Researcher: The site on this target, a prepilin-type processing-associated H-X9-DG protein from Nitrobacteraceae, mixes nonpolar side chains with charged groups and exposed loop backbone. How does a binder cover the greasy parts without depriving the polar ones of partners?

The target sequence is: MSALMTKPVAAPTAIAVSEHLDRLELTMEGQRLELSAGRLRAACKCAHCLRARIDGVFPAQFDGIAITTVAPIGGYAVNIGFSDGHVRGIYPWAYLLQLSAA

The starting design, a 92-residue minibinder, is: SGKSKKKLKKAIKKFPKALKKAVAEGKGPAEAVAEVVEELQEMDPDDLEEFVDNNAELLKKNPEALDALSHNLPDKMSMKTLKKIYKIDAEA

The predicted pose of the binder on its target:
């Protein structure tokens, strides 16, 4: 089966930032999932991060990064801002699941 | 392929309308991309490149839509398509 048969992923029932701002916490269908802020920042696929990867200047890791904002985008994604000033990350729920399974 | 061309034609018609609707409703331009995600995921690399070309000015004027598009690209896409997204962002 090709990607044509992929169904949309439902929004989490809970989404929060951890006490030390270093993890995104999700509840999806009763399952608690966690993604570190560094992992999320390194996984950003916005056009600016795409340019940095093409130019060979995208960092391999992000140490000490914190999540500063979390804003839902309709029913399909979340915009996440980071302590390095990066605010362009738009993460579909399906992408967050993909990252959590890796 | 013929299936890819059908998805391209559908997405070219849908995306400007979805963007206009999202703006008119006070929603973010990123929601317009949600309306065409299925079509984008099913396009061959050449057709995806054509979609980006056809909508380049709309994407330039709507950076949140460009970022949402970038986050929803198929796993395998051409370097030509990536460079077009690059150029659009650099000019925005």
């Amino acid at each position: 089966m090709s990607a044509l048969m992929t169904k949309p992923v439902a929004a989490p029932t809970a989404i929060a930032v951890s006490e030390h701002l270093d993890r995104l916490e999700l509840t999806m269908e009763g399952q608690r999932l966690e993604l570190s802020a560094g992992r999320l920042r390194a996984a950003c696929k916005c056009a600016h991060c795409l340019r940095a990867r093409i130019d060979g200047v995208f960092p391999a890791q992000f140490d000490g990064i914190a999540i500063t904002t979390v804003a839902p985008i309709g029913g399909y994604a979340v915009n996440i801002g980071f302590s390095d000033g990066h605010v362009r990350g738009i993460y579909p729920w399906a992408y967050l699941l993909q990252l959590s399974a890796a | 392929s013929g299936k890819s061309k059908k998805k391209l034609k559908k997405a070219i018609k849908k995306f400007p309308k979805a963007l206009k609707k999202a703006v008119a409703e006070g929603k973010g331009p990123a929601e317009a991309v949600a309306e065409v995600v299925e079509e984008l995921q099913e396009m061959d690399p050449d057709d995806l490149e054509e979609f980006v070309d056809n909508n380049a000015e709309l994407l330039k004027k709507n950076p949140e839509a460009l970022d949402a598009l970038s986050h929803n690209l198929p796993d395998k896409m051409s370097m030509k398509t990536l460079k077009k997204i690059y150029k659009i962002d650099a000019e925005a």

Modeller: We can compare each mutant with the working design, the best so far, and carry its mutations forward only if it improves on that design. Every structure and outcome here is a computational prediction, not an assay measurement.

Researcher: What does p.Ser70Phe + p.Tyr86Ile do, in binder helices 4 and 5?

Modeller: It is predicted to be severely damaging. Originally, binder Ser70 hydrogen-bonds to the backbone of target Lys45 and rests against target Cys46. Binder Tyr86 lies across target Arg51, Ile54 and Asp55, hydrogen-bonding to the last. Both hydroxyls disappear, and the mutant has no reliable placement, so either change could be responsible.

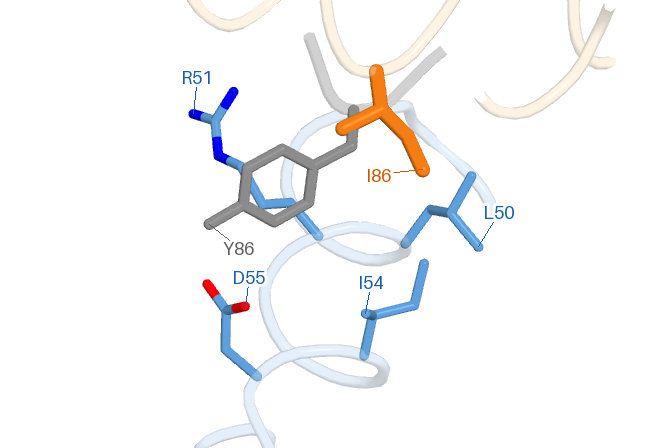
Binder p.Tyr86Ile is shown with the old side chain gray, the new one orange, and target Leu50, Arg51, Ile54 and Asp55 blue. Dashes in these pictures mark polar contacts in a single prediction; only those that persist from model to model count as bonds in the text.

Researcher: And p.Ala30Tyr + p.Asp67Gln, in helices 2 and 4?

Modeller: That pair is expected to reduce affinity sharply. Binder Ala30 makes a backbone hydrogen bond to target Tyr76, while binder Asp67 forms a salt bridge with target Arg88 and hydrogen-bonds to the backbone of target Ala47. Glutamine lacks the charge and tyrosine needs much more room, but the new contacts are uncertain.

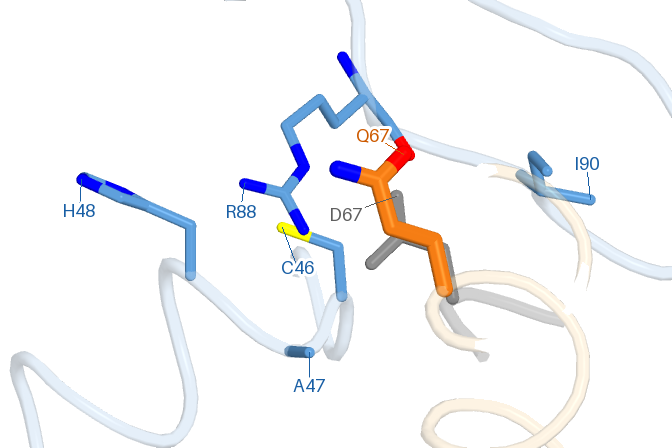
Binder p.Asp67Gln is overlaid on the earlier pose, beside target Cys46, Ala47 and Arg88.

Researcher: What about p.His71Trp + p.Ala90Asp, in helices 4 and 5?

Modeller: The combination is predicted to be strongly damaging. Binder His71 nestles between target Cys44, Lys45 and Cys46 and target Ile90, Tyr91 and Tyr95, hydrogen-bonding to backbone there. Binder Ala90 only grazes target Arg51. Tryptophan may be too bulky for this pocket, though no dependable complex emerges to show it.

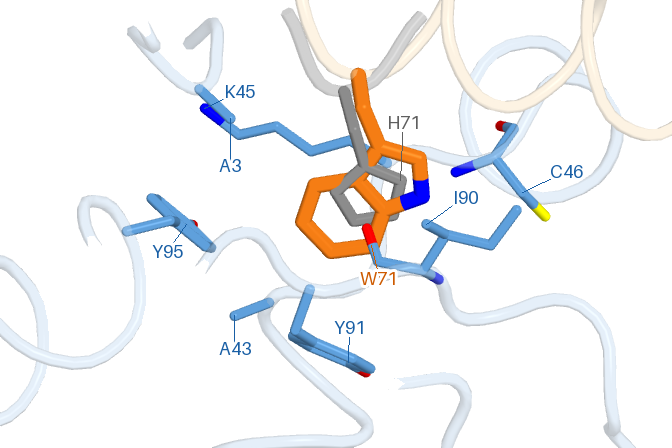
Binder p.His71Trp appears among target Lys45, Cys46, Ile90, Tyr91 and Tyr95.

Researcher: How does p.Asp67Val + p.Leu82Tyr fare?

Modeller: Greatly reduced affinity is expected. Valine cannot reproduce binder Asp67's salt bridge, and tyrosine enlarges binder Leu82, which leans from helix 5 onto target Leu50. With the docking unresolved, I cannot divide the blame.

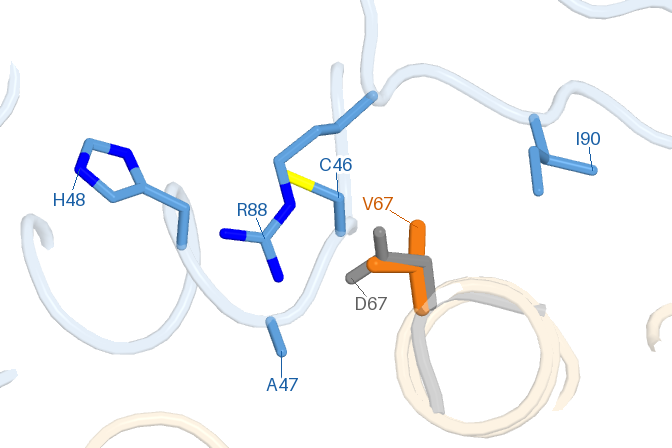
Binder p.Asp67Val is superimposed on the earlier pose, near target Cys46, Ala47 and Arg88.

Researcher: And p.Ser70Glu + p.Asp89Trp?

Modeller: This is predicted to be highly damaging. Binder Asp89, in helix 5, forms salt bridges with target Arg51 and Arg88, which tryptophan cannot make. Glutamate meanwhile puts length and charge where the binder's serine meets the target loop. Either could explain why no convincing bound arrangement appears.

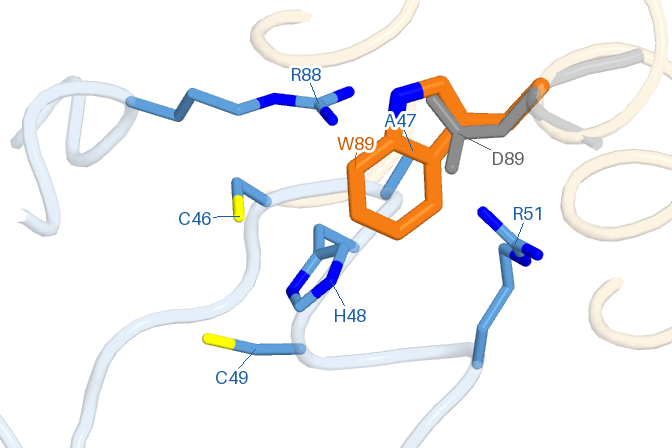
Binder p.Asp89Trp is laid onto the earlier pose, with target Ala47, His48, Arg51 and Arg88.

Researcher: What happens with p.Asp89Thr + p.Ala90Gly?

Modeller: It is expected to reduce affinity. Binder Thr89 still touches target Ala47 and Arg51, but the salt bridges are gone. Binder Gly90 skims target Arg51 as alanine does. Lost charge pairing is a plausible cause, and glycine may also loosen the helix.

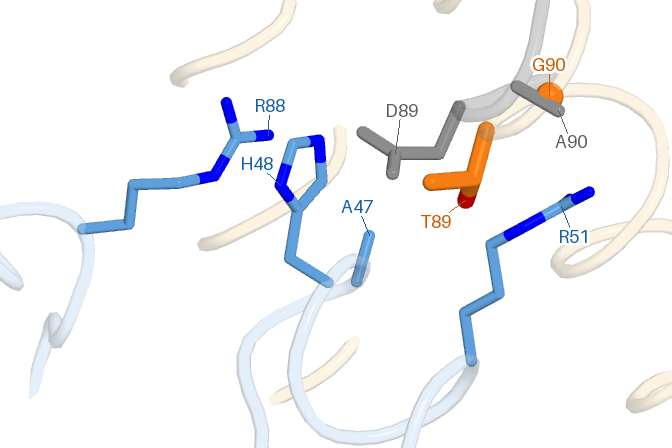
Binder p.Asp89Thr + p.Ala90Gly is shown with target Ala47, His48, Arg51 and Arg88.

Researcher: What of p.Tyr86Asn alone?

Modeller: That mutation is predicted to be very damaging. Asparagine can hydrogen-bond, but probably lacks the reach to target Asp55 and the broad face that tyrosine lays over target Arg51 and Ile54. Its own contacts cannot be assigned reliably.

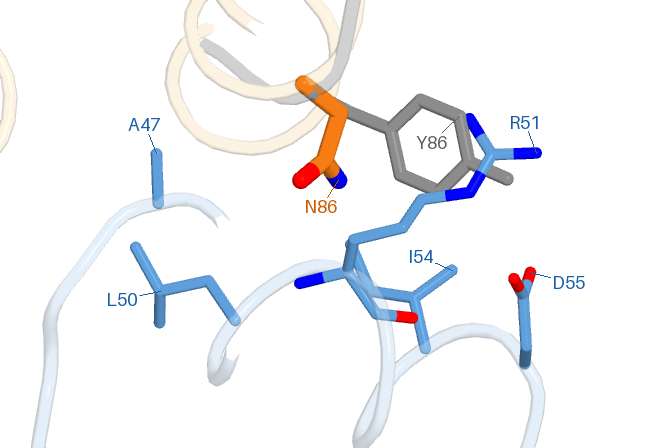
Binder p.Tyr86Asn appears beside target Arg51, Ile54 and Asp55.

Researcher: How about p.Lys7Phe + p.Ser70Tyr?

Modeller: A steep reduction in affinity is expected. Binder Lys7, in helix 1, has no consistent contact with the target, so suspicion falls on the large ring replacing binder Ser70 against the target loop. The mutant's placement is uncertain, however, and an effect of phenylalanine on the binder's fold remains possible.

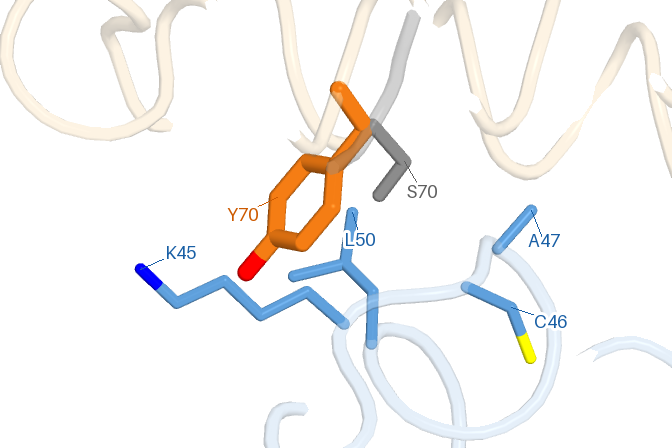
Binder p.Ser70Tyr is shown near target Lys45, Cys46, Ala47 and Leu50.

Researcher: And p.His71Met?

Modeller: It is predicted to be strongly advantageous, and this mutant becomes the working design. Binder Met71 retains histidine's neighbours, target Cys44, Lys45, Cys46, Ile90, Tyr91 and Tyr95, while giving up the ring's hydrogen bonding. Binder Glu31 also gains contact with target Ile73. I infer that a flexible, nonpolar chain fits this pocket better than a rigid, polar ring, and costs less to remove from water.

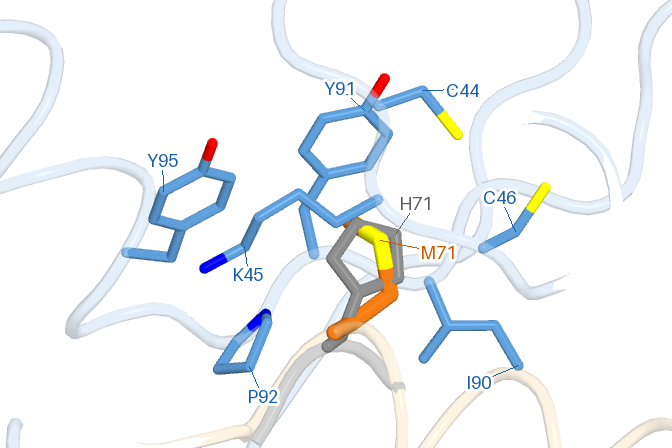
Binder p.His71Met appears among target Cys44, Lys45, Cys46, Ile90, Tyr91 and Tyr95.

Researcher: What does p.Pro74Ser + p.Leu82Lys do?

Modeller: The pair is expected to enhance affinity, so both mutations join the working design. Binder Pro74, in helix 4, has no regular partner on the target, whereas serine brushes target Lys45 and Leu50. Binder Lys82 keeps leucine's contact with target Leu50, presumably through its hydrocarbon stem. Elsewhere, binder Asp75 gains a salt bridge with target Lys45 and binder Ala30 meets target Ile73, although binder Ala68 leaves target Ile90. Removing proline may let the helix settle into that salt bridge, but neither mutation is seen alone.

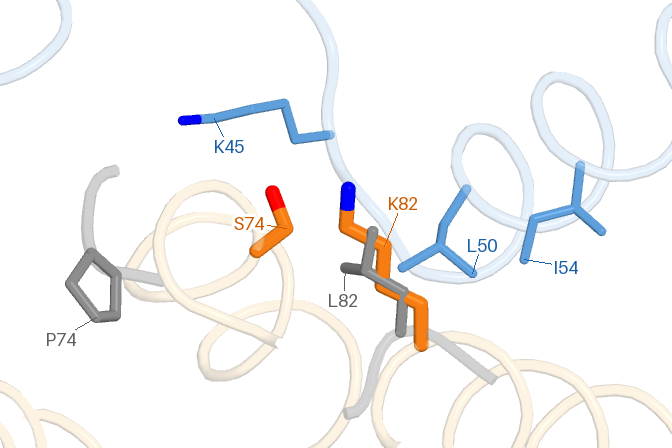
Binder p.Pro74Ser + p.Leu82Lys is shown with target Lys45, Leu50 and Ile54.

Researcher: What about p.Asp89Gln + p.Ala90Tyr?

Modeller: Together they are predicted to be severely damaging. Binder Gln89 touches target Ala47 and His48 and hydrogen-bonds to target Arg51, but loses both salt bridges. Binder Tyr90 rests more fully on that arginine than alanine does. Farther away, binder Ala30 parts from target Ile73, and binder Met79 from target Ile54. A neutral hydrogen bond may be a poor substitute for charge between two arginines, though the added ring could also be at fault.

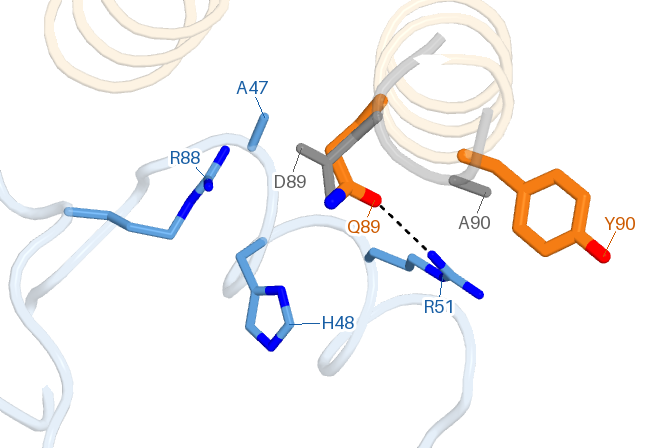
Binder p.Asp89Gln + p.Ala90Tyr appears beside target Ala47, His48, Arg51 and Arg88.

Researcher: And p.Gly28Ser + p.Asn72Gln, in a binder loop and helix 4?

Modeller: Enhanced affinity is expected, and both are carried forward. Binder Ser28 lightly touches target Ile73, where glycine has no lasting contact. Binder Gln72 gives up asparagine's hydrogen bond to target Tyr76 and merely skims that residue and target Pro92. These contacts do not explain the gain.

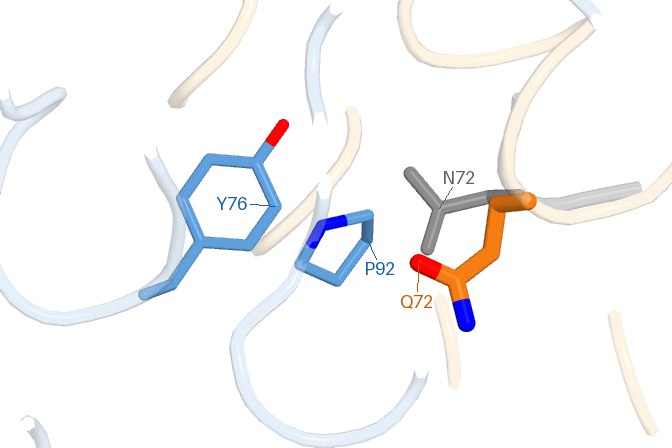
Binder p.Asn72Gln is shown with target Tyr76 and Pro92.

Researcher: How does p.Ser70Glu + p.Ala90Leu fare?

Modeller: It is expected to reduce affinity greatly. Binder Glu70 lies against target Leu50, abandoning serine's hold on target Lys45 and Cys46, while binder Leu90 settles onto target Arg51. The whole binder shifts: its Ala30 and Glu31 leave target Ile73, and its Met71 loses a backbone-to-backbone hydrogen bond with target Lys45. My inference is that glutamate cannot fit where serine does, although leucine may contribute.

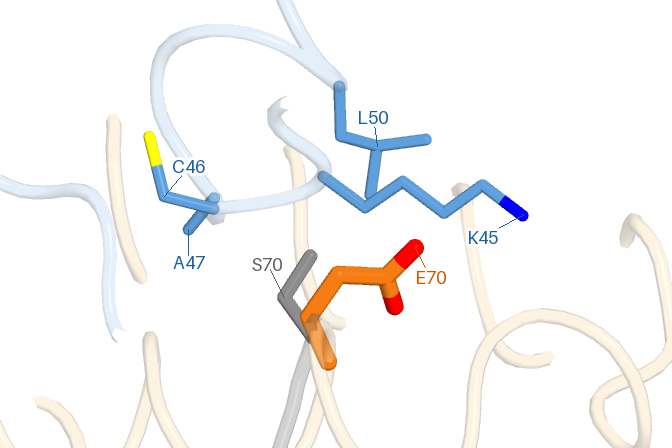
Binder p.Ser70Glu appears near target Lys45, Cys46, Ala47 and Leu50.

Researcher: What happens with p.Leu66Ile + p.Met71Tyr, both in helix 4?

Modeller: This mutant is predicted to be highly damaging. Binder Leu66 sits against target Ala47, which isoleucine hardly reaches. Binder Tyr71 keeps methionine's neighbours, adds target Gly89 and Pro92, and hydrogen-bonds to the backbone of target Lys45. Yet binder Ala30 loses target Ile73, and binder Ile85 loses target Ala47. The ring may wedge the surfaces apart, but this pair cannot separate its effect from isoleucine's.

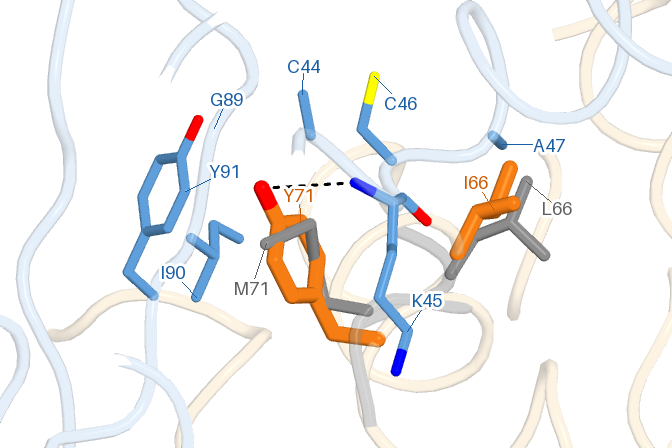
Binder p.Leu66Ile + p.Met71Tyr is shown with target Cys44, Lys45, Cys46, Ala47, Gly89, Ile90 and Tyr91.

Researcher: And p.Ser70Ala + p.Ile85Gln?

Modeller: A large reduction in affinity is predicted. Alanine is small enough to replace binder Ser70 but has no hydroxyl for the backbone of target Lys45. Glutamine puts a polar amide where binder Ile85, in helix 5, covers the nonpolar target Ala47 and Leu50. Both changes could be costly, and there is no trustworthy complex to distinguish them.

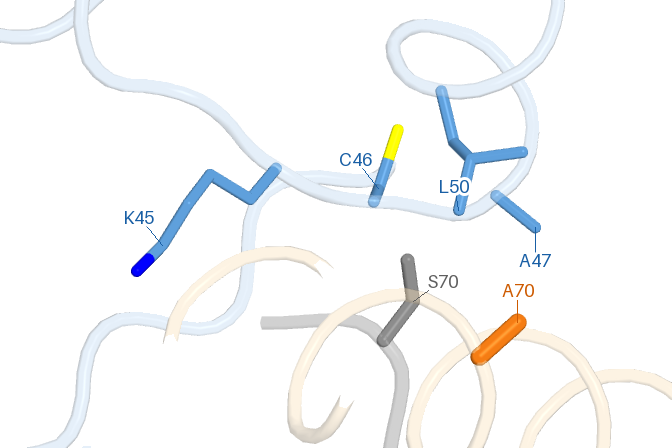
Binder p.Ser70Ala is overlaid on the earlier pose, beside target Lys45, Cys46, Ala47 and Leu50.

Researcher: What does p.Ala34Tyr do in helix 2?

Modeller: It is predicted to be tolerated, with no clear gain, so the working design keeps alanine. Binder Ala34 touches target Tyr76, and tyrosine extends that contact to target Ala77 and Ile90. Binder Ala30 and Glu31 both lose target Ile73, and the former also loses its hydrogen bond to target Tyr76. In return, binder Ser28 settles against target Ile73, while binder Glu31 meets target Tyr76 and hydrogen-bonds to the backbone of target Gly74. The gains and losses seem to cancel.

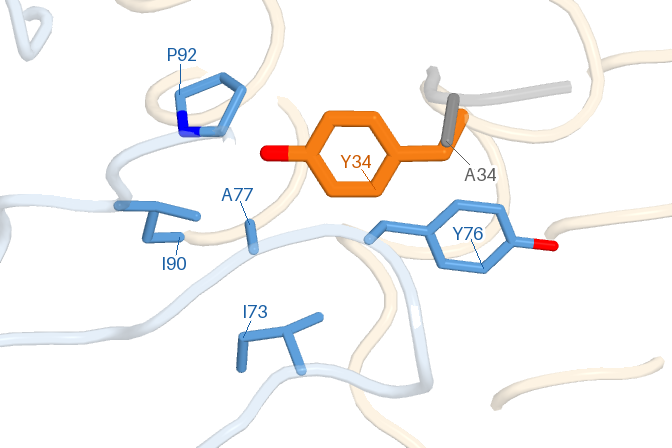
Binder p.Ala34Tyr appears among target Ile73, Tyr76, Ala77, Ile90 and Pro92.

Researcher: And p.Glu31Leu, in the same helix?

Modeller: Affinity is expected to stay about the same, and the mutation is not kept. Binder Leu31 rests on target Ile73 just as glutamate does, suggesting that this contact needs no charge. Binder Ala30 loses its hydrogen bond to target Tyr76, while binder Gln72 gains one to that residue and binder Glu64 reaches target Ile90.

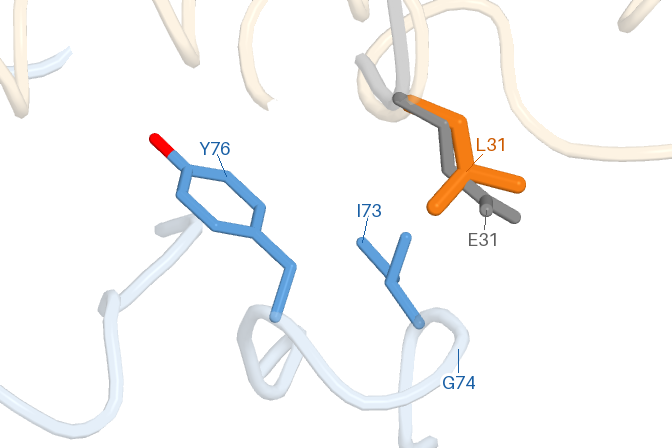
Binder p.Glu31Leu is shown beside target Ile73, Gly74 and Tyr76.

Researcher: How about p.Ile85Val?

Modeller: Valine is predicted to be tolerated, leaving the working design unchanged. Binder Val85, one carbon smaller, loses target Ala47 but still covers target Leu50. That remaining nonpolar contact is apparently enough.

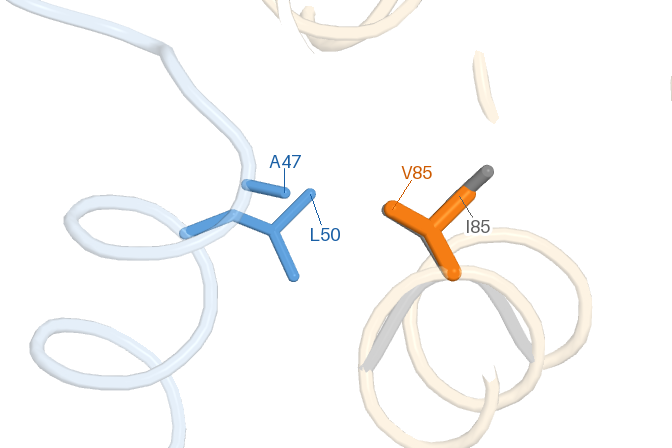
Binder p.Ile85Val appears with target Ala47 and Leu50.

Researcher: What of p.Met71Tyr alone?

Modeller: Even alone, it is expected to reduce affinity sharply. Binder Tyr71 again adds target Gly89 and Pro92 to methionine's contacts and hydrogen-bonds to the backbone of target Lys45. Binder Ser74 also gains a hydrogen bond to target Lys45, and binder Asp89 one to target His48. However, binder Met79 loses target Ile54, and binder Ile85 loses target Ala47 and Leu50. The ring seems to enter the pocket at the expense of nonpolar packing along helix 5, so more contacts at one position need not mean a better interface.

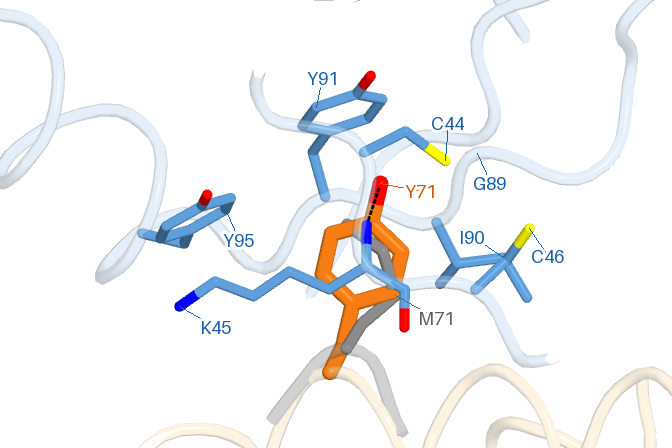
Binder p.Met71Tyr is shown among target Cys44, Lys45, Cys46, Gly89, Ile90, Tyr91 and Tyr95.

Researcher: Which design is best overall?

Modeller: The one carrying p.Gly28Ser + p.His71Met + p.Asn72Gln + p.Pro74Ser + p.Leu82Lys. It is predicted to bind far better than the start, with a confidently modelled interface.

Its sequence is: SGKSKKKLKKAIKKFPKALKKAVAEGKSPAEAVAEVVEELQEMDPDDLEEFVDNNAELLKKNPEALDALSMQLSDKMSMKTKKKIYKIDAEA

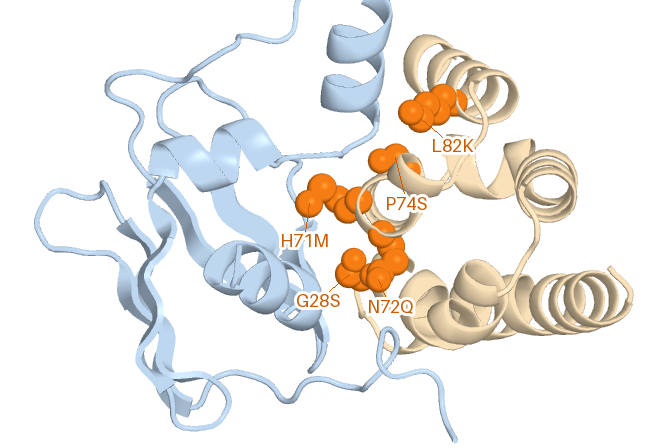
The final complex is shown with the target pale blue, the binder pale orange, and side chains that differ from the start as orange spheres.

Researcher: So what does this target want from a binder?

Modeller: The predictions favor an interface carried by binder helices 4 and 5. The clearest preferences are flexible, nonpolar methionine at binder position 71, in the pocket beside target Tyr91 and Tyr95, and tyrosine at binder position 86, spanning target Arg51, Ile54 and Asp55. They also favor binder Asp67 and Asp89 facing the target's arginines, and the small hydroxyl-bearing binder Ser70 against the loop backbone, although that evidence comes from paired mutations.

Around this core, binder position 85 suits isoleucine or valine against target Leu50. Binder Ser74 with Lys82, and Ser28 with Gln72, are favored as pairs, while binder positions 31 and 34 allow some variation. On the binder, the predictions argue against rings at 71, bulk at 70, shorter side chains at 86, and removing the negative charge at 67 or 89.